Tuning a minibinder against the GIY-YIG domain of UvrC

The target is the GIY-YIG domain of UvrABC system protein C from Mesoplasma florum: SKPGCYLYLNKDKHVIYVGKAKNLKKRVSSYFDRAQNLKTTRLVREIADLEYFVVSNEKESLLLEENLIKKYRPKYNV

The starting design is a minibinder of 71 residues: QILDPRYRIERDANGDDVEIPSEAAEARPGVEYIILIFRNPKTGGLRAVVYRPDGTHELLASADAFLAALQ

A model of the two together, with the target as the first chain:
């Protein structure tokens, strides 16, 4: 129910994607479903670790997302 | 015994060694806590760590236990 940002990391612990979620529990659950799904993308195949940042409100999540993308320049964010 | 400085070994409640990230993401304004979900390279099982704003952490036995706690 809380908003936040998440990072997908590869096996070398590089951040490869930054995302924002209004409901982190739902987003985390979909990651586990995706990991067991036979239909995969290049991004999903590369994910080895996840980090989530829980924030107080959606405004904070937008600011955090911007900062994380600027910091890591993840290859799957356009 | 730590092959990658980005990870450290911590012994869990069962006495098993678990490789966890050495540091959480840097503390940031507005972040209440940080949750890491990762695969234990020795067992292949998913584990979770919760980092609190005071820098303490809690290693959970499984990702399922963590998901239940997110209520």
């Amino acid at each position: 129910s809380k908003p936040g940002c998440y990072l997908y990391l590869n096996k070398d612990k590089h951040v490869i994607y930054v995302g924002k979620a209004k409901n982190l529990k739902k987003r985390v659950s979909s990651y586990f479903d995706r990991a067991q799904n036979l239909k995969t993308t290049r991004l999903v195949r590369e994910i080895a670790d996840l980090e989530y940042f829980v924030v107080s409100n959606e405004k904070e999540s937008l600011l955090l997302e911007e900062n994380l993308i600027k910091k890591y320049r993840p290859k799957y964010n356009v | 015994q730590i092959l990658d400085p980005r990870y450290r070994i911590e012994r869990d409640a069962n006495g098993d060694d678990v490789e966890i990230p050495s540091e959480a993401a840097e503390a940031r304004p507005g972040v209440e806590y940080i949750i890491l979900i990762f695969r234990n390279p020795k067992t292949g099982g998913l584990r979770a760590v919760v980092y609190r704003p005071d820098g303490t952490h809690e290693l959970l036995a499984s990702a399922d236990a963590f998901l239940a706690a997110l209520q």

The site on the target includes a strand running from Ala48 to Val54, with acidic Asp49 and Glu51 followed by aromatic Tyr52 and Phe53. Nearby lies a helical surface formed by Leu24, Lys25, Val28, Ser29 and Phe32. All structures here are computed rather than measured, so every effect on binding is a prediction. Each mutant is made from, and compared with, the best design so far, called the reference.

1. Leu36→His/Ala63→Leu changes the binder's third strand and its helix. The starting design has no reliable placement on the target, so the old contacts are unknown. Predicted affinity rises, and the mutant becomes the reference. His36 hydrogen-bonds to target Asp49, and Leu63 rests against target Phe32. A polar partner for the acid and a larger nonpolar surface for the ring may both help.

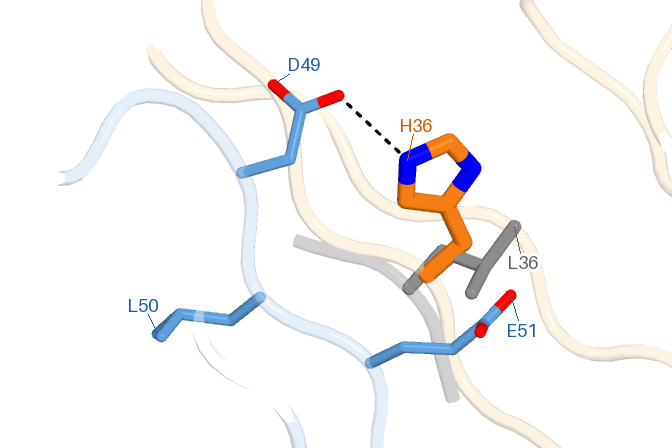
Leu36→His beside target Asp49, Leu50 and Glu51, with the old side chain gray, the new one orange and target residues blue. Here and below, any dashes link polar atoms that lie close in one sampled model; the text counts only contacts that most of the models share.

2. Gly30→Ile/Leu67→Glu replaces a loop glycine that grazes target Val54, Val55, Ser56 and Glu60, and a helix leucine lying against target Val28. This mutant is inferior by the score. It cannot be placed with confidence, leaving no contacts to interpret, though isoleucine may fit poorly where glycine lets the loop bend.

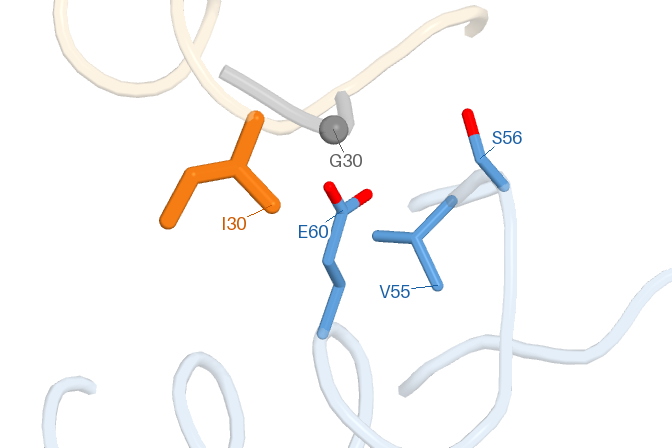
Gly30→Ile near target Val55, Ser56 and Glu60.

3. In Arg6→Leu/Leu63→Tyr, the old loop arginine hydrogen-bonds to target Tyr72 and the old leucine touches target Phe32. Predicted affinity is about the same, so the reference stays. Leu6 has no lasting contact, while Tyr63 reaches target Val28 as well as Phe32. The wider ring may offset the losses, which include binder Leu67's contact with that valine and binder Glu19's salt bridge to target Lys13.

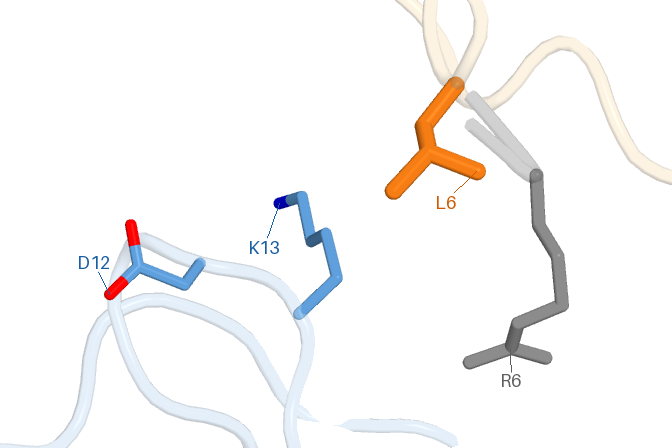
Arg6→Leu near target Asp12 and Lys13, with the old binder overlaid on the new pose.

4. His36→Arg/Leu63→Arg alters the residues that meet target Asp49 and Phe32. The modelled interaction holds roughly steady, and neither change is kept. Arg36 forms a salt bridge with target Glu51, while Arg63 stays against Phe32 and pairs with target Asp33. These exposed ion pairs probably do no more than repay what they replace.

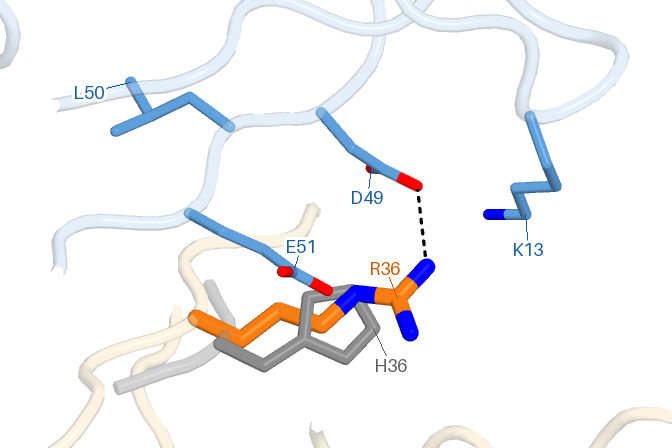
His36→Arg with target Lys13, Asp49, Leu50 and Glu51.

5. Ile35→Arg/Ile37→Tyr changes two strand residues whose backbones hydrogen-bond to target Tyr52 and Leu50, respectively. Ile37 also nestles against target Phe32 and Leu50. Predicted affinity falls sharply, and no dependable pose remains. Isoleucine favors strands and buries well, so a charge or a bulky polar ring here plausibly upsets the pairing between the chains.

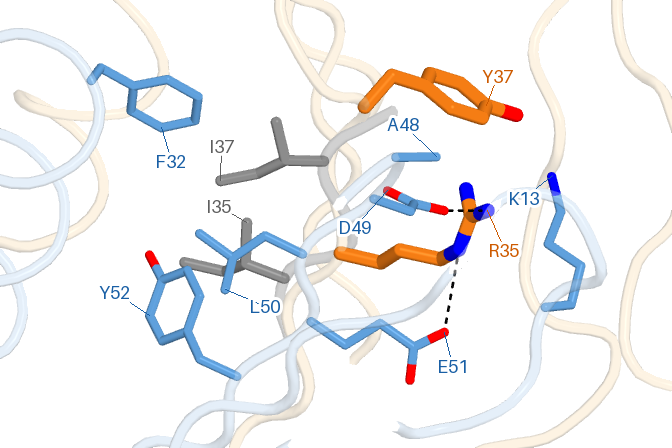
Ile35→Arg/Ile37→Tyr among target residues including Phe32, Leu50 and Tyr52.

6. Leu3→Tyr/His36→Asn exchanges a loop residue with no regular target contact and the histidine bonded to target Asp49. By the model, this mutant is less likely to bind. Its placement is uncertain. Asparagine may be too short to stand in for histidine, although Tyr3 could also be responsible.

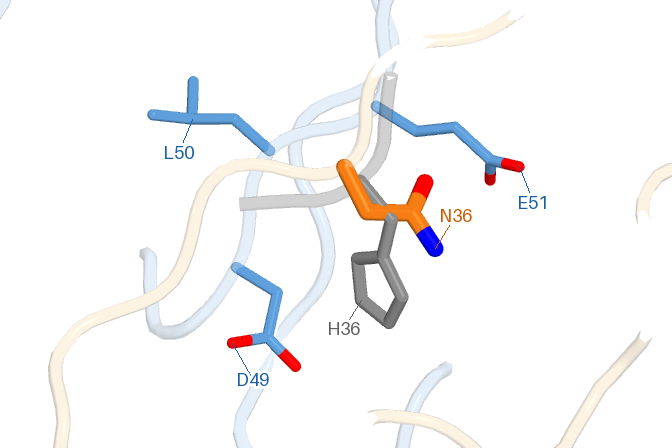
His36→Asn beside target Asp49, Leu50 and Glu51.

7. Tyr7→Gln/Tyr33→Lys replaces two tyrosines. Tyr7, in the first strand, touches and hydrogen-bonds to target Glu51, while Tyr33, in the third, lies against target Val54 and pairs with its backbone. The modelled interaction gets much stronger, making this the reference. Lys33 keeps both Val54 contacts, Gln7 has no steady partner, and binder His36 now bonds to Glu51 as well as Asp49. Removing Tyr7 may free that acid for the histidine, or position 33 may prefer a slimmer side chain.

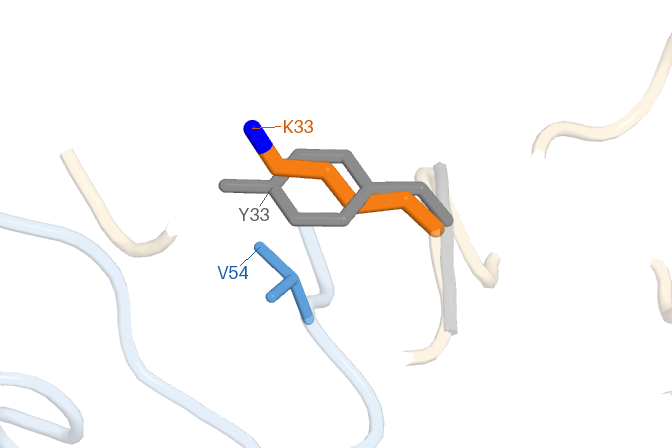
Tyr33→Lys next to target Val54.

8. Ile35→Val/His36→Val changes the residue paired with target Tyr52 and the histidine that engages target Asp49 and Glu51. Predicted affinity falls. Val35 preserves the backbone bond, but Val36 merely leans on Glu51. The likely cost is that valine's side chain cannot hydrogen-bond to either acid.

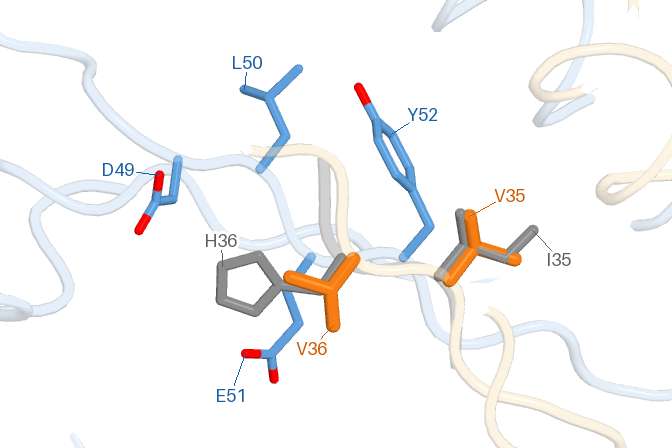
Ile35→Val/His36→Val along target Asp49 to Tyr52.

9. In Arg28→Leu/Leu63→Thr/Gln71→Tyr, the old loop arginine sits near the like charge of target Lys71, the leucine touches target Phe32, and the terminal glutamine meets target Lys25. The mutant is far inferior by the score. Leu28 settles against target Phe53 and Leu64, Thr63 still touches Phe32, and Tyr71 only skims target Ser1 and Lys2. These contacts do not readily explain so large a drop.

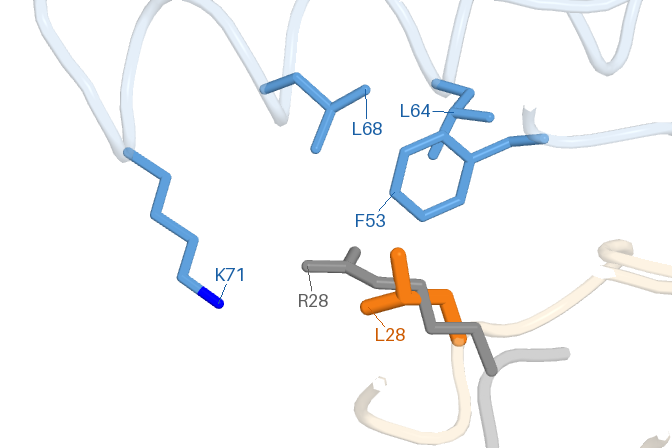
Arg28→Leu with target Phe53, Leu64, Leu68 and Lys71.

10. Glu32→Leu/Lys33→Glu alters two strand residues that pair with the backbone of target Val54. Glu32 also forms a salt bridge with target Lys2. The modelled interaction gets much weaker. The backbone bonds survive, but the bridge disappears, and the binder's helix loses contacts with target Val28 and Ser29. An acid seems useful at position 32, and one next door appears to be no substitute.

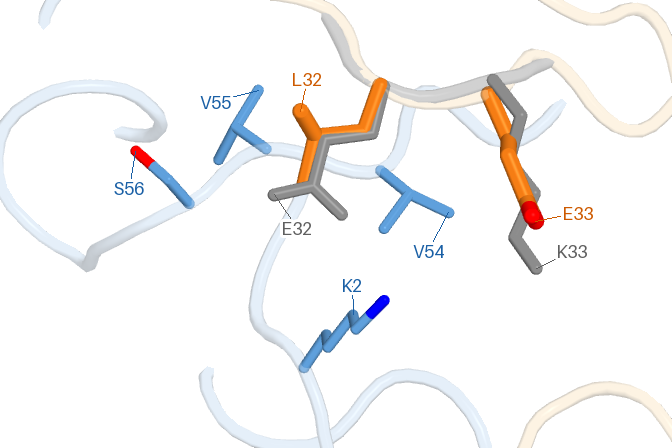
Glu32→Leu/Lys33→Glu by target Lys2, Val54, Val55 and Ser56.

11. Phe38→Asn/Leu67→Glu replaces a strand residue that brushes target Asp49 and a leucine touching target Lys25, Val28 and Ser29. The mutant is about as likely to bind, by the model, and is not carried forward. Asn38 hydrogen-bonds to Asp49, while Glu67 touches Lys25 and bonds to Ser29. New polar contacts may balance the lost packing against Val28.

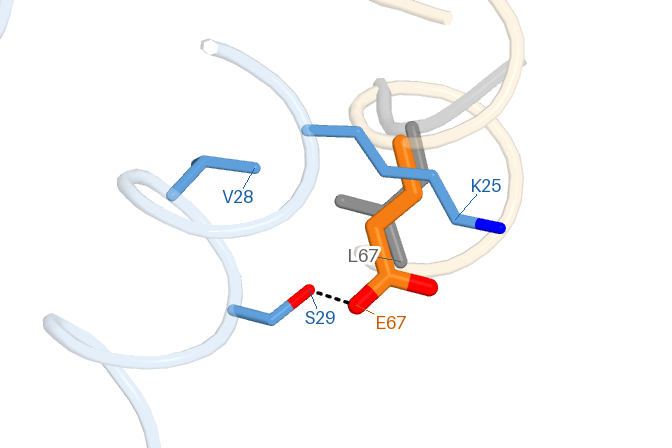
Leu67→Glu facing target Lys25, Val28 and Ser29.

12. Lys33→Tyr/Leu67→Arg changes the lysine on target Val54 and the same helix leucine. Predicted affinity falls steeply. Tyr33 retains the Val54 contacts, but neighboring binder Glu32 loses some packing, and Arg67 leaves target Lys25, Val28 and Ser29 for Phe32. The ring may crowd the strand, and arginine may be unwelcome beside the positive Lys25.

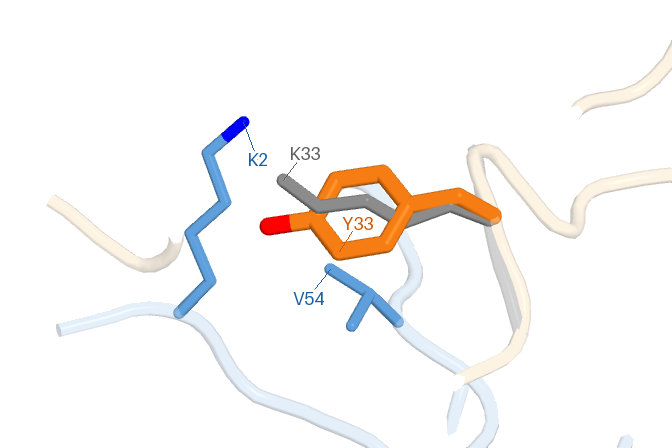
Lys33→Tyr with target Lys2 and Val54.

13. Ala25→Pro/Ala27→Phe changes two loop alanines, neither in regular contact with the target. The mutant is superior by the score and becomes the reference. The new residues make no steady contact either, but binder Arg28 now lies against target Asn67, away from target Lys71. The effect is presumably indirect, perhaps through a stiffer or reshaped loop.

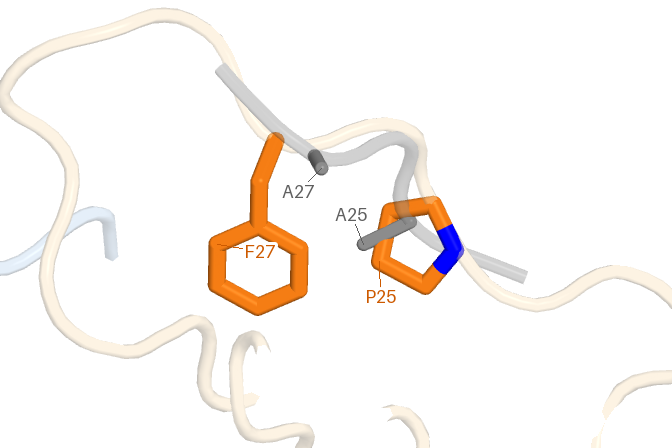
Ala25→Pro/Ala27→Phe, with no target residue near enough to draw.

14. Phe66→Ile/Leu70→Phe/Gln71→Asn alters the end of the binder. Phe66 has no stable target contact, Leu70 sits on target Leu24, Lys25 and Val28, and Gln71 grazes target Lys2 and Lys25. Predicted affinity rises, and all three changes enter the reference. Phe70 keeps the leucine's partners, adds target Tyr52 and makes a backbone hydrogen bond to target Ser1. Asn71 bonds to Lys25, while Ile66 stays out of contact. The larger ring probably fills this patch more fully, though its share is not isolated.

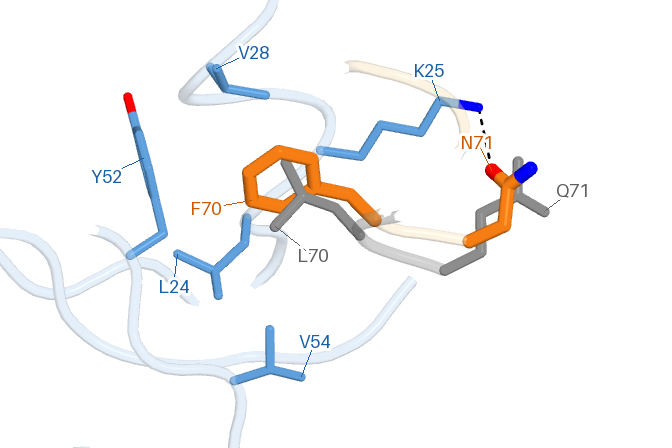
Leu70→Phe/Gln71→Asn with target Leu24, Lys25, Val28, Tyr52 and Val54.

15. Lys33→Phe/Ile34→Arg replaces the lysine paired with target Val54 and a strand isoleucine lying across target Glu51 and Phe53. By the model, binding becomes far less likely. The binder shifts, so its residues 32 and 33 pair with target Tyr52 instead of Val54, and Glu32 loses its bridge to target Lys2. Arg34 forms salt bridges with target Asp49 and Glu51 but approaches target Lys13. Attraction to those acids may pull the strand out of register.

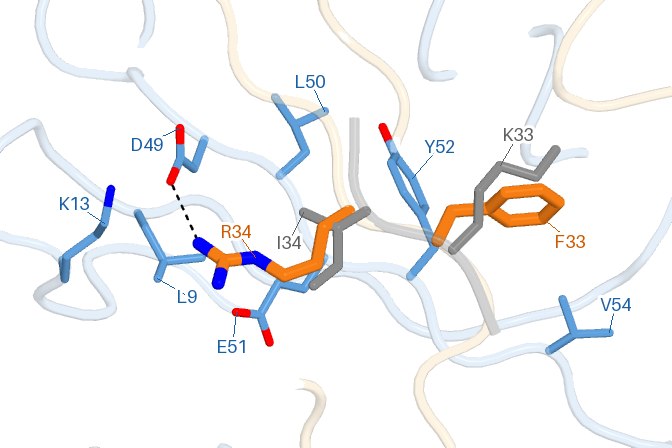
Lys33→Phe/Ile34→Arg near target Lys13, Asp49, Glu51, Tyr52 and Val54, with the old binder overlaid on the new pose.

16. Ile34→Leu/His36→Ile changes that same isoleucine and the histidine bonded to target Asp49 and Glu51. The modelled interaction gets weaker. Leu34 touches only target Phe53, and Ile36 rests on Glu51 without hydrogen bonds. As with valine, a nonpolar residue at position 36 seems a poor match for the acids.

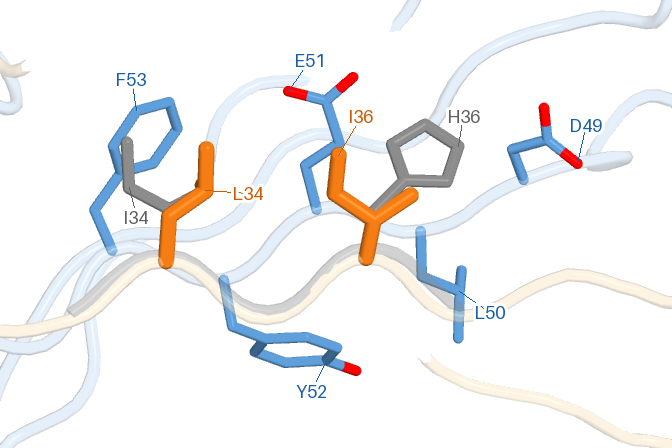
Ile34→Leu/His36→Ile along target Asp49 to Phe53.

17. In Lys33→Ile/Ile34→Tyr/Phe70→Tyr, the old strand residues cover target Val54, Glu51 and Phe53, and the phenylalanine covers target Leu24, Lys25, Val28 and Tyr52. Predicted affinity falls a long way. Ile33 keeps the Val54 contacts, and Tyr34 hydrogen-bonds to Glu51 as binder His36 loses that bond. Tyr70 gives up target Val28 and Ser1, and binder Asn71 no longer bonds to Lys25. One hydroxyl may compete with the histidine while the other disturbs a nonpolar fit.

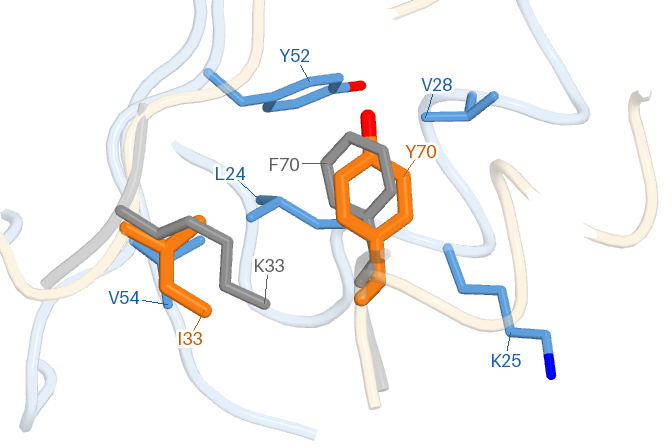
Lys33→Ile/Phe70→Tyr with target Leu24, Lys25, Val28, Tyr52 and Val54.

18. Lys33→Met/Asn71→Gln changes the lysine on target Val54 and the asparagine bonded to target Lys25. The mutant is roughly level by the score, so the reference stands. Met33 keeps both Val54 contacts, Gln71 scarcely reaches Lys25, and binder Phe70 loses its bond to target Ser1. This suggests that neither the charge at position 33 nor these terminal hydrogen bonds are essential.

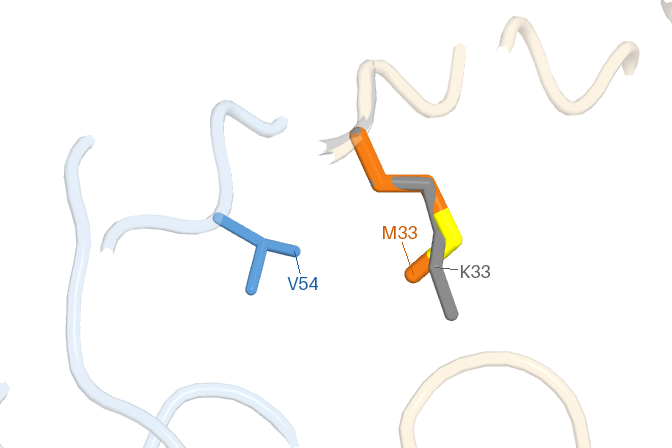
Lys33→Met beside target Val54.

The best design overall is mutant 14, with predicted affinity far above that of the start: QILDPRQRIERDANGDDVEIPSEAPEFRPGVEKIIHIFRNPKTGGLRAVVYRPDGTHELLASLDAILAAFN

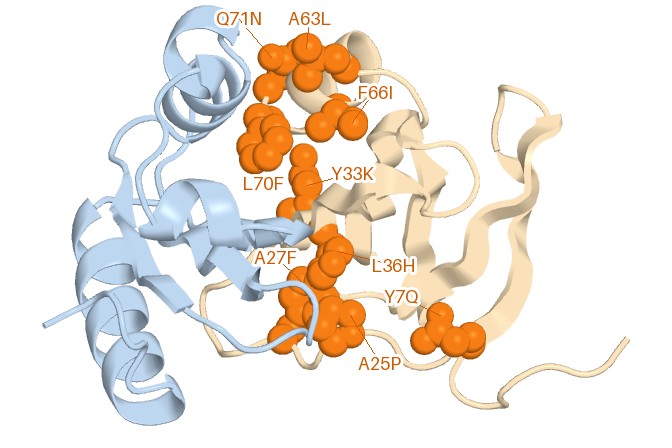
The whole final complex, with the target pale blue, the binder pale orange and side chains that differ from the start as orange spheres.

The predictions favor a binder strand, residues 32 to 37, whose backbone pairs with target Val54, Tyr52 and Leu50. Along it, they favor an acid at 32 for target Lys2, a flexible lysine or methionine at 33, and isoleucines at 34, 35 and 37. Position 36 appears to need a hydrogen-bond donor that reaches target Asp49 or Glu51, as histidine and arginine do.

The binder's helix covers the second surface, with Leu63 on target Phe32, Leu67 on target Val28 and Ser29, and Phe70 among target Leu24, Val28 and Tyr52. The model also accepts tyrosine or arginine at 63 and glutamate at 67, and it favors Pro25 with Phe27 in the binder's loop.

Because the changes come in groups, the warnings are inferences. The predictions argue against nonpolar or short residues at binder position 36, against rings, branching or an acid at 33, and against arginine or tyrosine in place of the strand's isoleucines. Added salt bridges appear to be worth little if the strand loses its register.